# Fitting a nanobody to a clostridial DUF960 protein

A tyrosine sits in a loop of a DUF960 domain-containing protein from Clostridium, offering a binder both an aromatic ring and a hydroxyl group. This protein is our target, and the binder is a 113-residue nanobody. Every structure and every shift in binding described here comes from computation, with no measurement to confirm it.

Target: MFDNKRYITIGIHESVDEEIQMEIWNIIDELKSMNNFHMDYLQVFELKTIENTKEFNNVYNQEVVHFQEQPEYRQQIFLKVDNPVNVKIYVIDDSEHTVMMKASEY

Starting nanobody: QVQLQESGGGLVQPGGSLRLSCAASGTDLSISQNGWYRQAPGKERELVASIDSRGKEYYAESVEGRFTISRDNVKNTLYLQMNSLKPEDTAMYYCRDYRYNSWGQGTQVTVSS

Structure prediction before any mutation:
């Protein structure tokens, strides 16, 4: 799973900084390294900008909620990036390719 | 069961240094985001520094350049090196593992003459 060549869509290229793309790919690589973890063919990433809060003390500006449905798995990841965005992203294994796309492009 | 144990706090004079440790069991710190928070009396708990699974470090503006977060993946231990300490750094310091949303019990840092 997720062992094929990696591609991004035009929508990703145009609206999601390379820094954020790299973070998403790093999450995929971390999942692949997890012992006894079965990756679903569809990985979902909900990206939301973080407003200034006292708790986060301006350390982060990007939230990433990652999940898959089968088996159920969810994690929340906080980042500081140059250009935070609000977007829903899919990373899909179609057995021949690994593709990062906006959910709106699916 | 996830367990986090902080140590290394104490009393130190302004300008001094301390190194905090957070030993973890029941979780692998190397595959998650981890952080140090602090809470001074009468204040809300606030994030001080964090480190992600790839080793990227994040700092609050008030400690950047003075504090250094690090992780020893072999010992499964999170560190906070605190240099140039100020009275404002006086607080209970907690480590957090984000994967399981687990917290330690805290270690007191007191900076005073």
């Amino acid at each position: 799973m997720f062992d094929n060549k990696r591609y991004i869509t035009i929508g990703i290229h145009e609206s999601v900084d390379e820094e954020i793309q790299m973070e998403i790919w790093n999450i995929i690589d971390e999942l692949k390294s997890m012992n006894n973890f079965h990756m679903d063919y569809l990985q979902v990433f909900e990206l939301k900008t973080i407003e200034n809060t006292k708790e986060f003390n301006n350390v982060y500006n990007q939230e990433v909620v990652h999940f898959q449905e089968q088996p159920e798995y969810r994690q929340q990841i906080f980042l500081k990036v140059d250009n935070p965005v609000n977007v829903k992203i899919y990373v899909i294994d179609d057995s021949e390719h690994t593709v990062m796309m906006k959910a709106s492009e699916y | 069961q996830v367990q986090l144990q902080e140590s290394g706090g104490g009393l130190v004079q302004p300008g001094g240094s301390l190194r905090l440790s957070c030993a973890a069991s029941g979780t692998d710190l190397s595959i998650s985001q981890n952080g140090w928070y602090r809470q001074a009396p009468g204040k809300e708990r606030e994030l001080v520094a964090s480190i992600d699974s790839r080793g990227k470090e994040y700092y609050a503006e008030s400690v950047e350049g003075r504090f250094t977060i690090s992780r020893d993946n072999v010992k499964n231990t999170l560190y906070l090196q605190m240099n140039s300490l100020k009275p404002e750094d006086t607080a209970m310091y907690y480590c957090r593992d984000y994967r399981y949303n687990s917290w330690g019990q805290g270690t007191q840092v007191t900076v005073s003459s």

Residues are numbered sequentially along each chain, not by an antibody scheme. All swaps are in the nanobody, and each mutant is compared with the reference, the best design so far. That is initially the starting sequence, which has no reliable modelled placement on the target.

## Mutant 1

Arg54 to Gly and Tyr58 to Thr in CDR2, with Arg99 to Lys in CDR3, have a negative predicted effect. Neither version docks convincingly, so contacts cannot explain the drop.

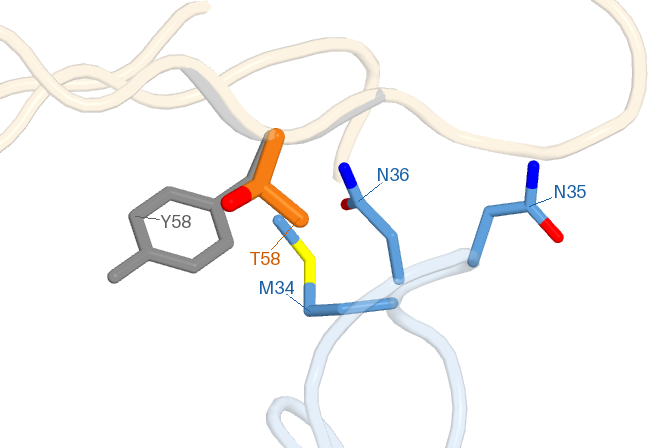
Tyr58 to Thr near target Met34, Asn35 and Asn36, with the old binder laid onto the new pose (old side chain gray, new orange, target blue). Dashes in these pictures mark polar contacts in a single prediction; only those that persist from model to model count as bonds in the text.

## Mutant 2

Gln33 to Tyr in CDR1 and Arg99 to Met leave predicted affinity about level. A pose does emerge: Tyr33 hydrogen-bonds to target Tyr60 and nestles against Phe56 and Phe78, while Met99 lies along the target's Arg74 to Gln76 stretch. These plausible contacts bring no clear gain, and the starting design stays.

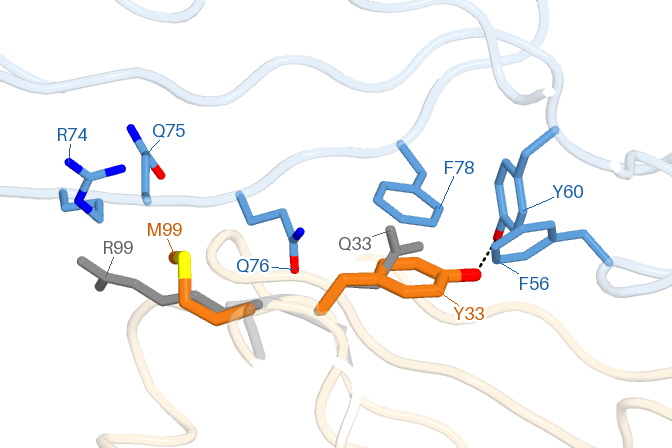
Gln33 to Tyr and Arg99 to Met with target Phe56, Tyr60, Arg74, Gln75, Gln76 and Phe78, the old binder overlaid on the new pose.

## Mutant 3

For Asp52 to Tyr in CDR2, the predicted effect is neutral. The tyrosine hydrogen-bonds to target Glu23 and rests against Ile77 and Leu79, but this does not displace the reference.

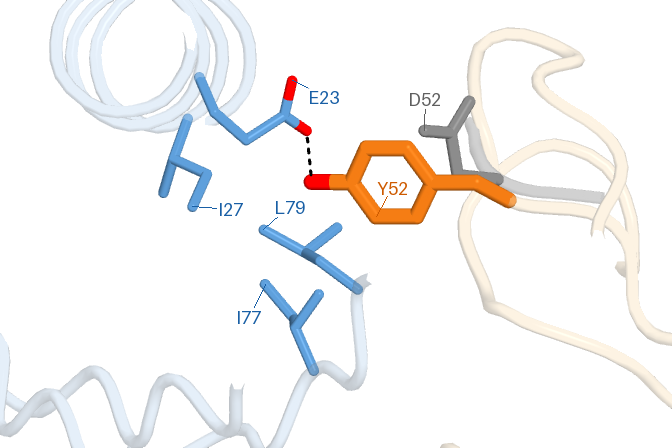
Asp52 to Tyr with target Glu23, Ile27, Ile77 and Leu79.

## Mutant 4

With Ser50 to Thr, Ser53 to Thr and Tyr58 to Leu, all in CDR2, predicted affinity rises sharply. The previously unplaced loop now settles on target Tyr60. Thr50 hydrogen-bonds to it and packs against it, Leu58 covers both Val59 and Tyr60, and Thr53 grazes Glu30.

Threonine keeps serine's hydroxyl and adds a methyl, which plausibly suits a partner that is both polar and greasy. The swaps share the credit, and all three enter the new reference.

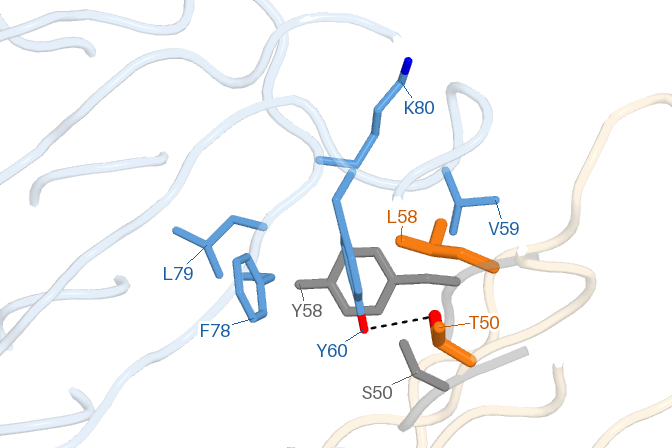
Tyr58 to Leu and Ser50 to Thr with target Val59, Tyr60, Phe78, Leu79 and Lys80.

## Mutant 5

Asp52 to Asn makes little difference to the prediction. Neither side chain holds a lasting target contact. Neighboring Thr53 gains a hydrogen bond to target Glu30, yet the reference stands.

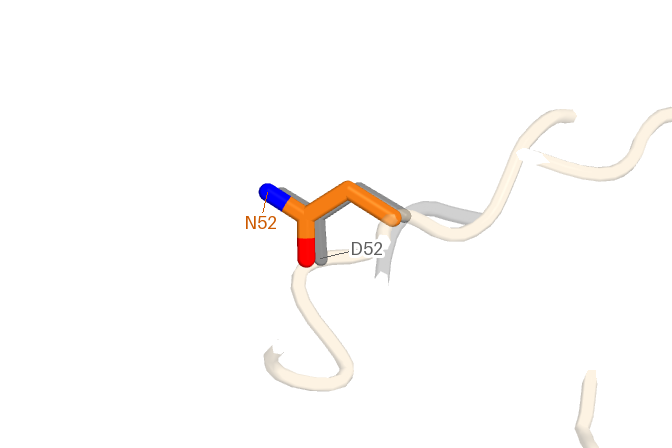
Asp52 to Asn, with no target residue close enough to draw.

## Mutant 6

Leu58 to Ile is far inferior by the score. Leucine lay against target Val59 and Tyr60; with isoleucine, the nanobody has no dependable pose. The two are isomers, so shape is the likely cause: isoleucine branches closer to the backbone and may not fit the same surface.

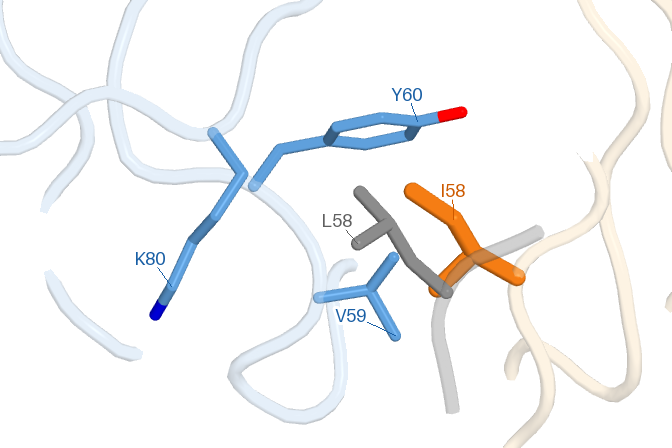
Leu58 to Ile with target Val59, Tyr60 and Lys80.

## Mutant 7

Combining Thr53 to Val and Lys56 to Tyr in CDR2 with Arg96 to Lys in CDR3 has a strongly negative predicted effect. The pose becomes uncertain. Thr53 and Lys56 only brushed target Glu30 and Lys80, whereas Arg96 formed a salt bridge with Glu55. That makes Arg96 a suspect, though it is not tested alone.

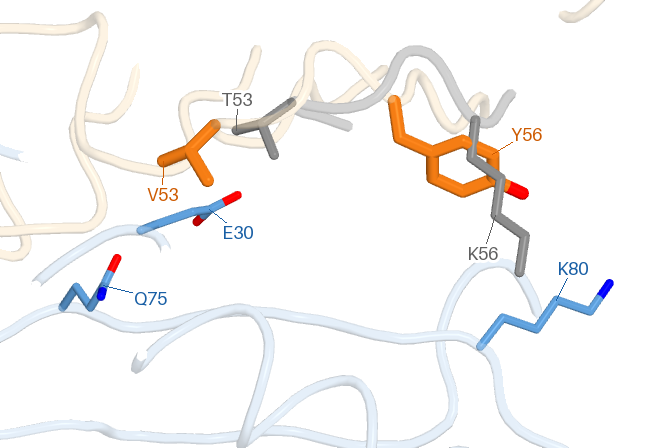
Thr53 to Val and Lys56 to Tyr with target Glu30, Gln75 and Lys80.

## Mutant 8

Predicted affinity falls steeply with Thr50 to Leu, Arg96 to Lys and Arg99 to Tyr. No trustworthy placement remains. Arg99 merely skimmed target Tyr73 and Gln75, so altering the partners of Tyr60 and Glu55 seems the likelier problem.

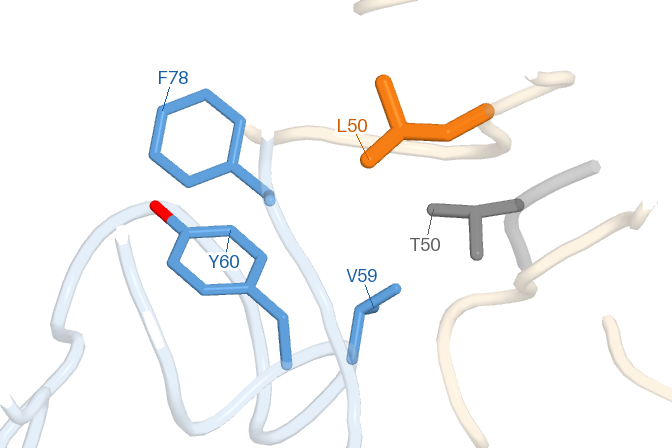
Thr50 to Leu with target Val59, Tyr60 and Phe78.

## Mutant 9

Lys56 to Asp, paired with Leu58 to Ile, is much inferior by the score. An acid near target Lys80 might look attractive, but the nanobody fails to dock reliably. Ile58 did that on its own, so this says little about Asp56.

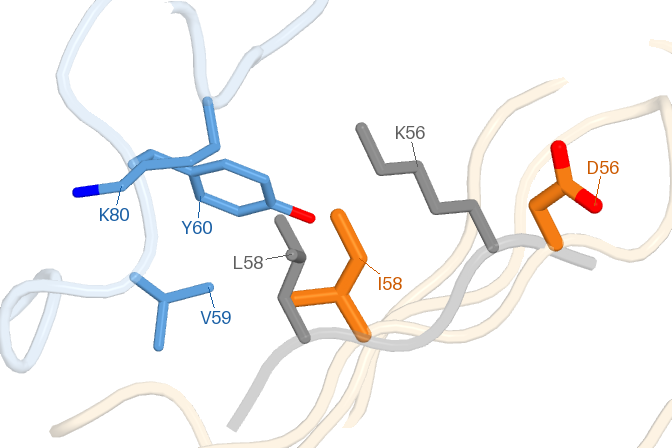
Leu58 to Ile and Lys56 to Asp with target Val59, Tyr60 and Lys80.

## Mutant 10

Thr50 to Leu, Thr53 to Ser and Arg54 to Gln send predicted affinity far down. The nanobody adopts a different pose, where Leu50 has left target Tyr60 and just reaches Tyr73. Arg54 formed salt bridges with Glu23 and Glu30 on a target helix; neutral Gln54 finds no stable partner, and neither does Ser53.

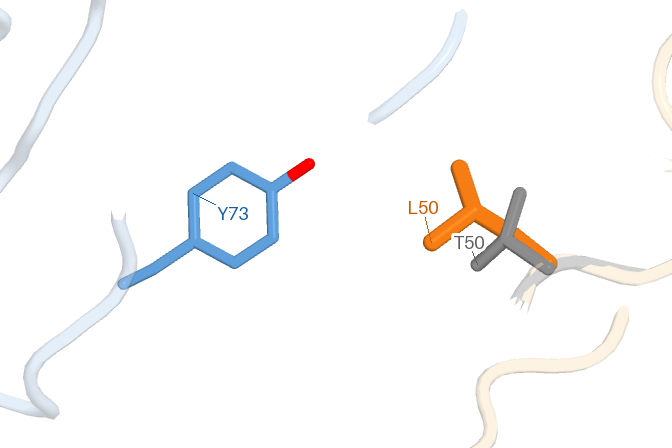
Thr50 to Leu near target Tyr73, with the old binder laid onto the new pose.

## Mutant 11

The predicted effect of Thr50 to Ser, Leu58 to Trp and Arg96 to Tyr is heavily negative. The model no longer settles on a pose. Position 50 loses a methyl beside target Tyr60, position 58 gains bulk by Val59, and position 96 loses the charge that paired with Glu55. Any could contribute.

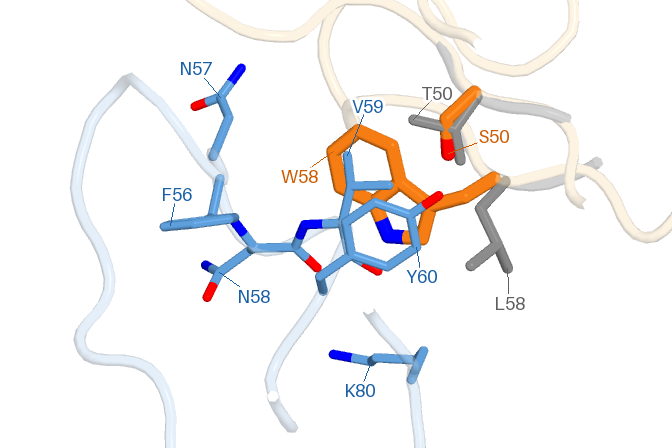
Leu58 to Trp and Thr50 to Ser on the earlier design's pose, with target Phe56, Asn57, Asn58, Val59, Tyr60 and Lys80.

## Mutant 12

Under Lys56 to Arg, Arg96 to Lys and Tyr98 to Val, predicted affinity falls. Arg56 gains a salt bridge to target Glu23, but Lys96 does not keep the one to Glu55. In CDR3, Tyr98 touched both target Tyr60 and Phe78, while the smaller valine reaches only Phe78.

The framework shifts too: Tyr37 loses its hydrogen bond to the target's Glu55 backbone, and Leu47 trades its backbone partner from Lys54 to Glu55. The losses apparently outweigh the gains.

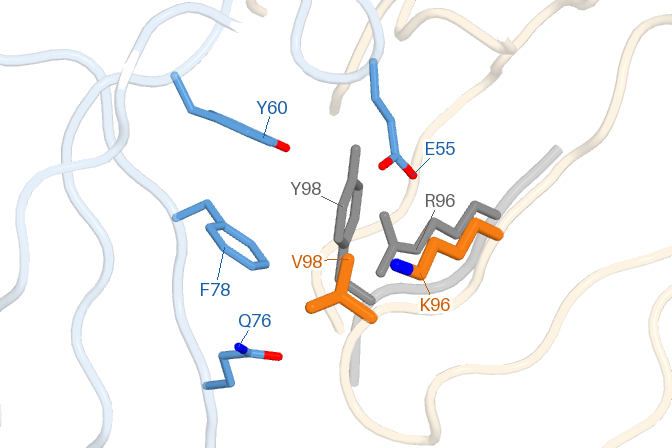
Tyr98 to Val and Arg96 to Lys with target Glu55, Tyr60, Gln76 and Phe78.

## Mutant 13

Lys56 to Asn with Tyr98 to Phe is superior by the score. Asn56 gives up a faint contact with target Lys80, while Phe98 keeps the packing against Tyr60 and Phe78. A ring without a hydroxyl may sit more comfortably among these aromatics. Both swaps carry forward into the reference.

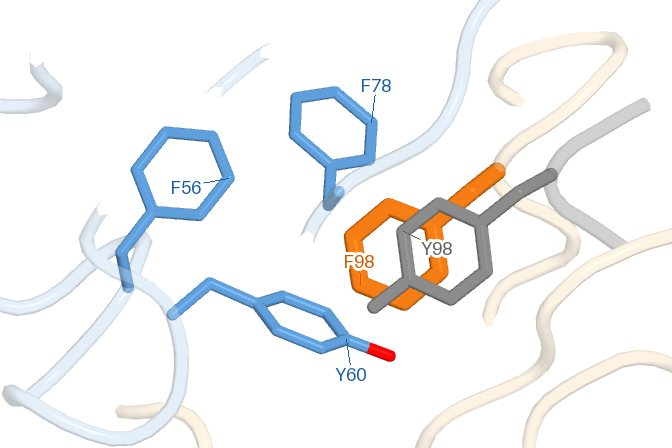
Tyr98 to Phe with target Phe56, Tyr60 and Phe78.

## Mutant 14

Asp52 to Asn, on this new background, leaves predicted affinity essentially unchanged. Position 52 still makes no steady contact. Framework Leu47 picks up packing against target Tyr60, but the swap is not kept.

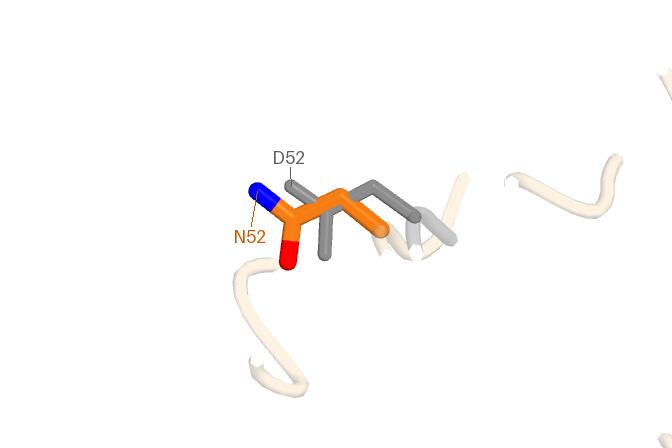
Asp52 to Asn, with no target residue within drawing range.

## Mutant 15

Thr50 to Leu alone has a large negative predicted effect, and the pose is no longer credible. Leucine cannot supply threonine's hydrogen bond to target Tyr60 and probably crowds it. This swap could be enough to explain mutants 8 and 10.

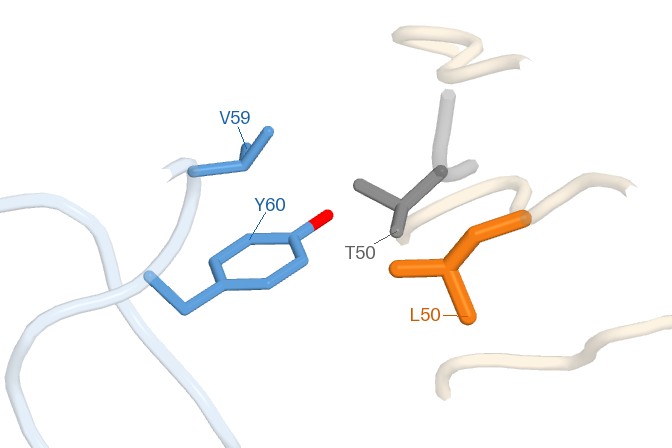
Thr50 to Leu with target Val59 and Tyr60.

## Mutant 16

With Asn56 to Lys, predicted affinity rises. Neither residue engages the target consistently, so contacts offer no explanation. The lysine is kept, restoring the original residue. This design differs from mutant 4 only by Phe98, which suggests that phenylalanine drove the gain in mutant 13.

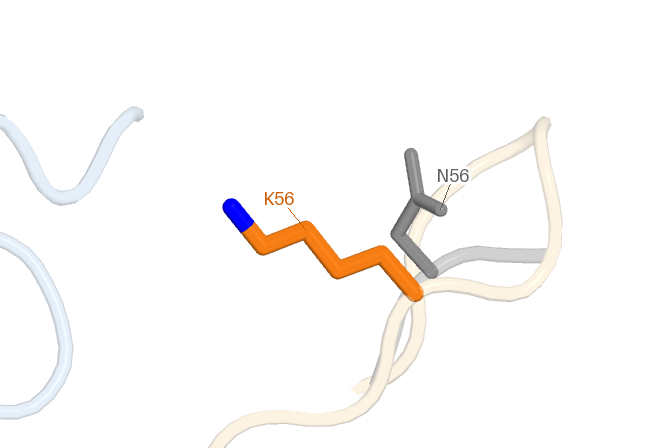
Asn56 to Lys, with no target residue near enough to show.

## What the target wants

Mutant 16 is the best design overall, far superior to the start by the score and with a confidently modelled interface. It carries Ser50 to Thr, Ser53 to Thr, Tyr58 to Leu and Tyr98 to Phe.

Final nanobody: QVQLQESGGGLVQPGGSLRLSCAASGTDLSISQNGWYRQAPGKERELVATIDTRGKELYAESVEGRFTISRDNVKNTLYLQMNSLKPEDTAMYYCRDFRYNSWGQGTQVTVSS

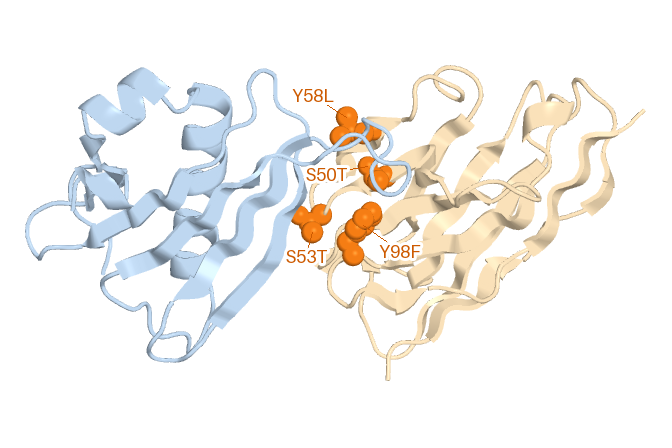
The final complex, with the target pale blue, the nanobody pale orange and side chains that differ from the start as orange spheres.

The predictions favor surrounding target Tyr60. On the nanobody, that means a small hydroxyl-bearing threonine at 50, leucine at 58 to cover Val59 as well, and phenylalanine at 98 to span Tyr60 and Phe78. Gln33 adds hydrogen bonds to Tyr60 and the Phe78 backbone.

Around this core, the models pair opposite charges: nanobody Arg54 with target Glu23 and Glu30, and Arg96 with Glu55, though neither arginine is swapped alone. The framework also grips the target's loop, with Tyr37 on Glu55, Glu44 and Glu46 on Lys54, and Leu47 along the stretch from Lys54 to Val59. Position 52 tolerates the swaps tried, while 56 does better with lysine than asparagine.

Above all, the predictions argue against leucine at 50 and isoleucine at 58. More tentatively, they discourage replacing either arginine or shrinking the ring at 98.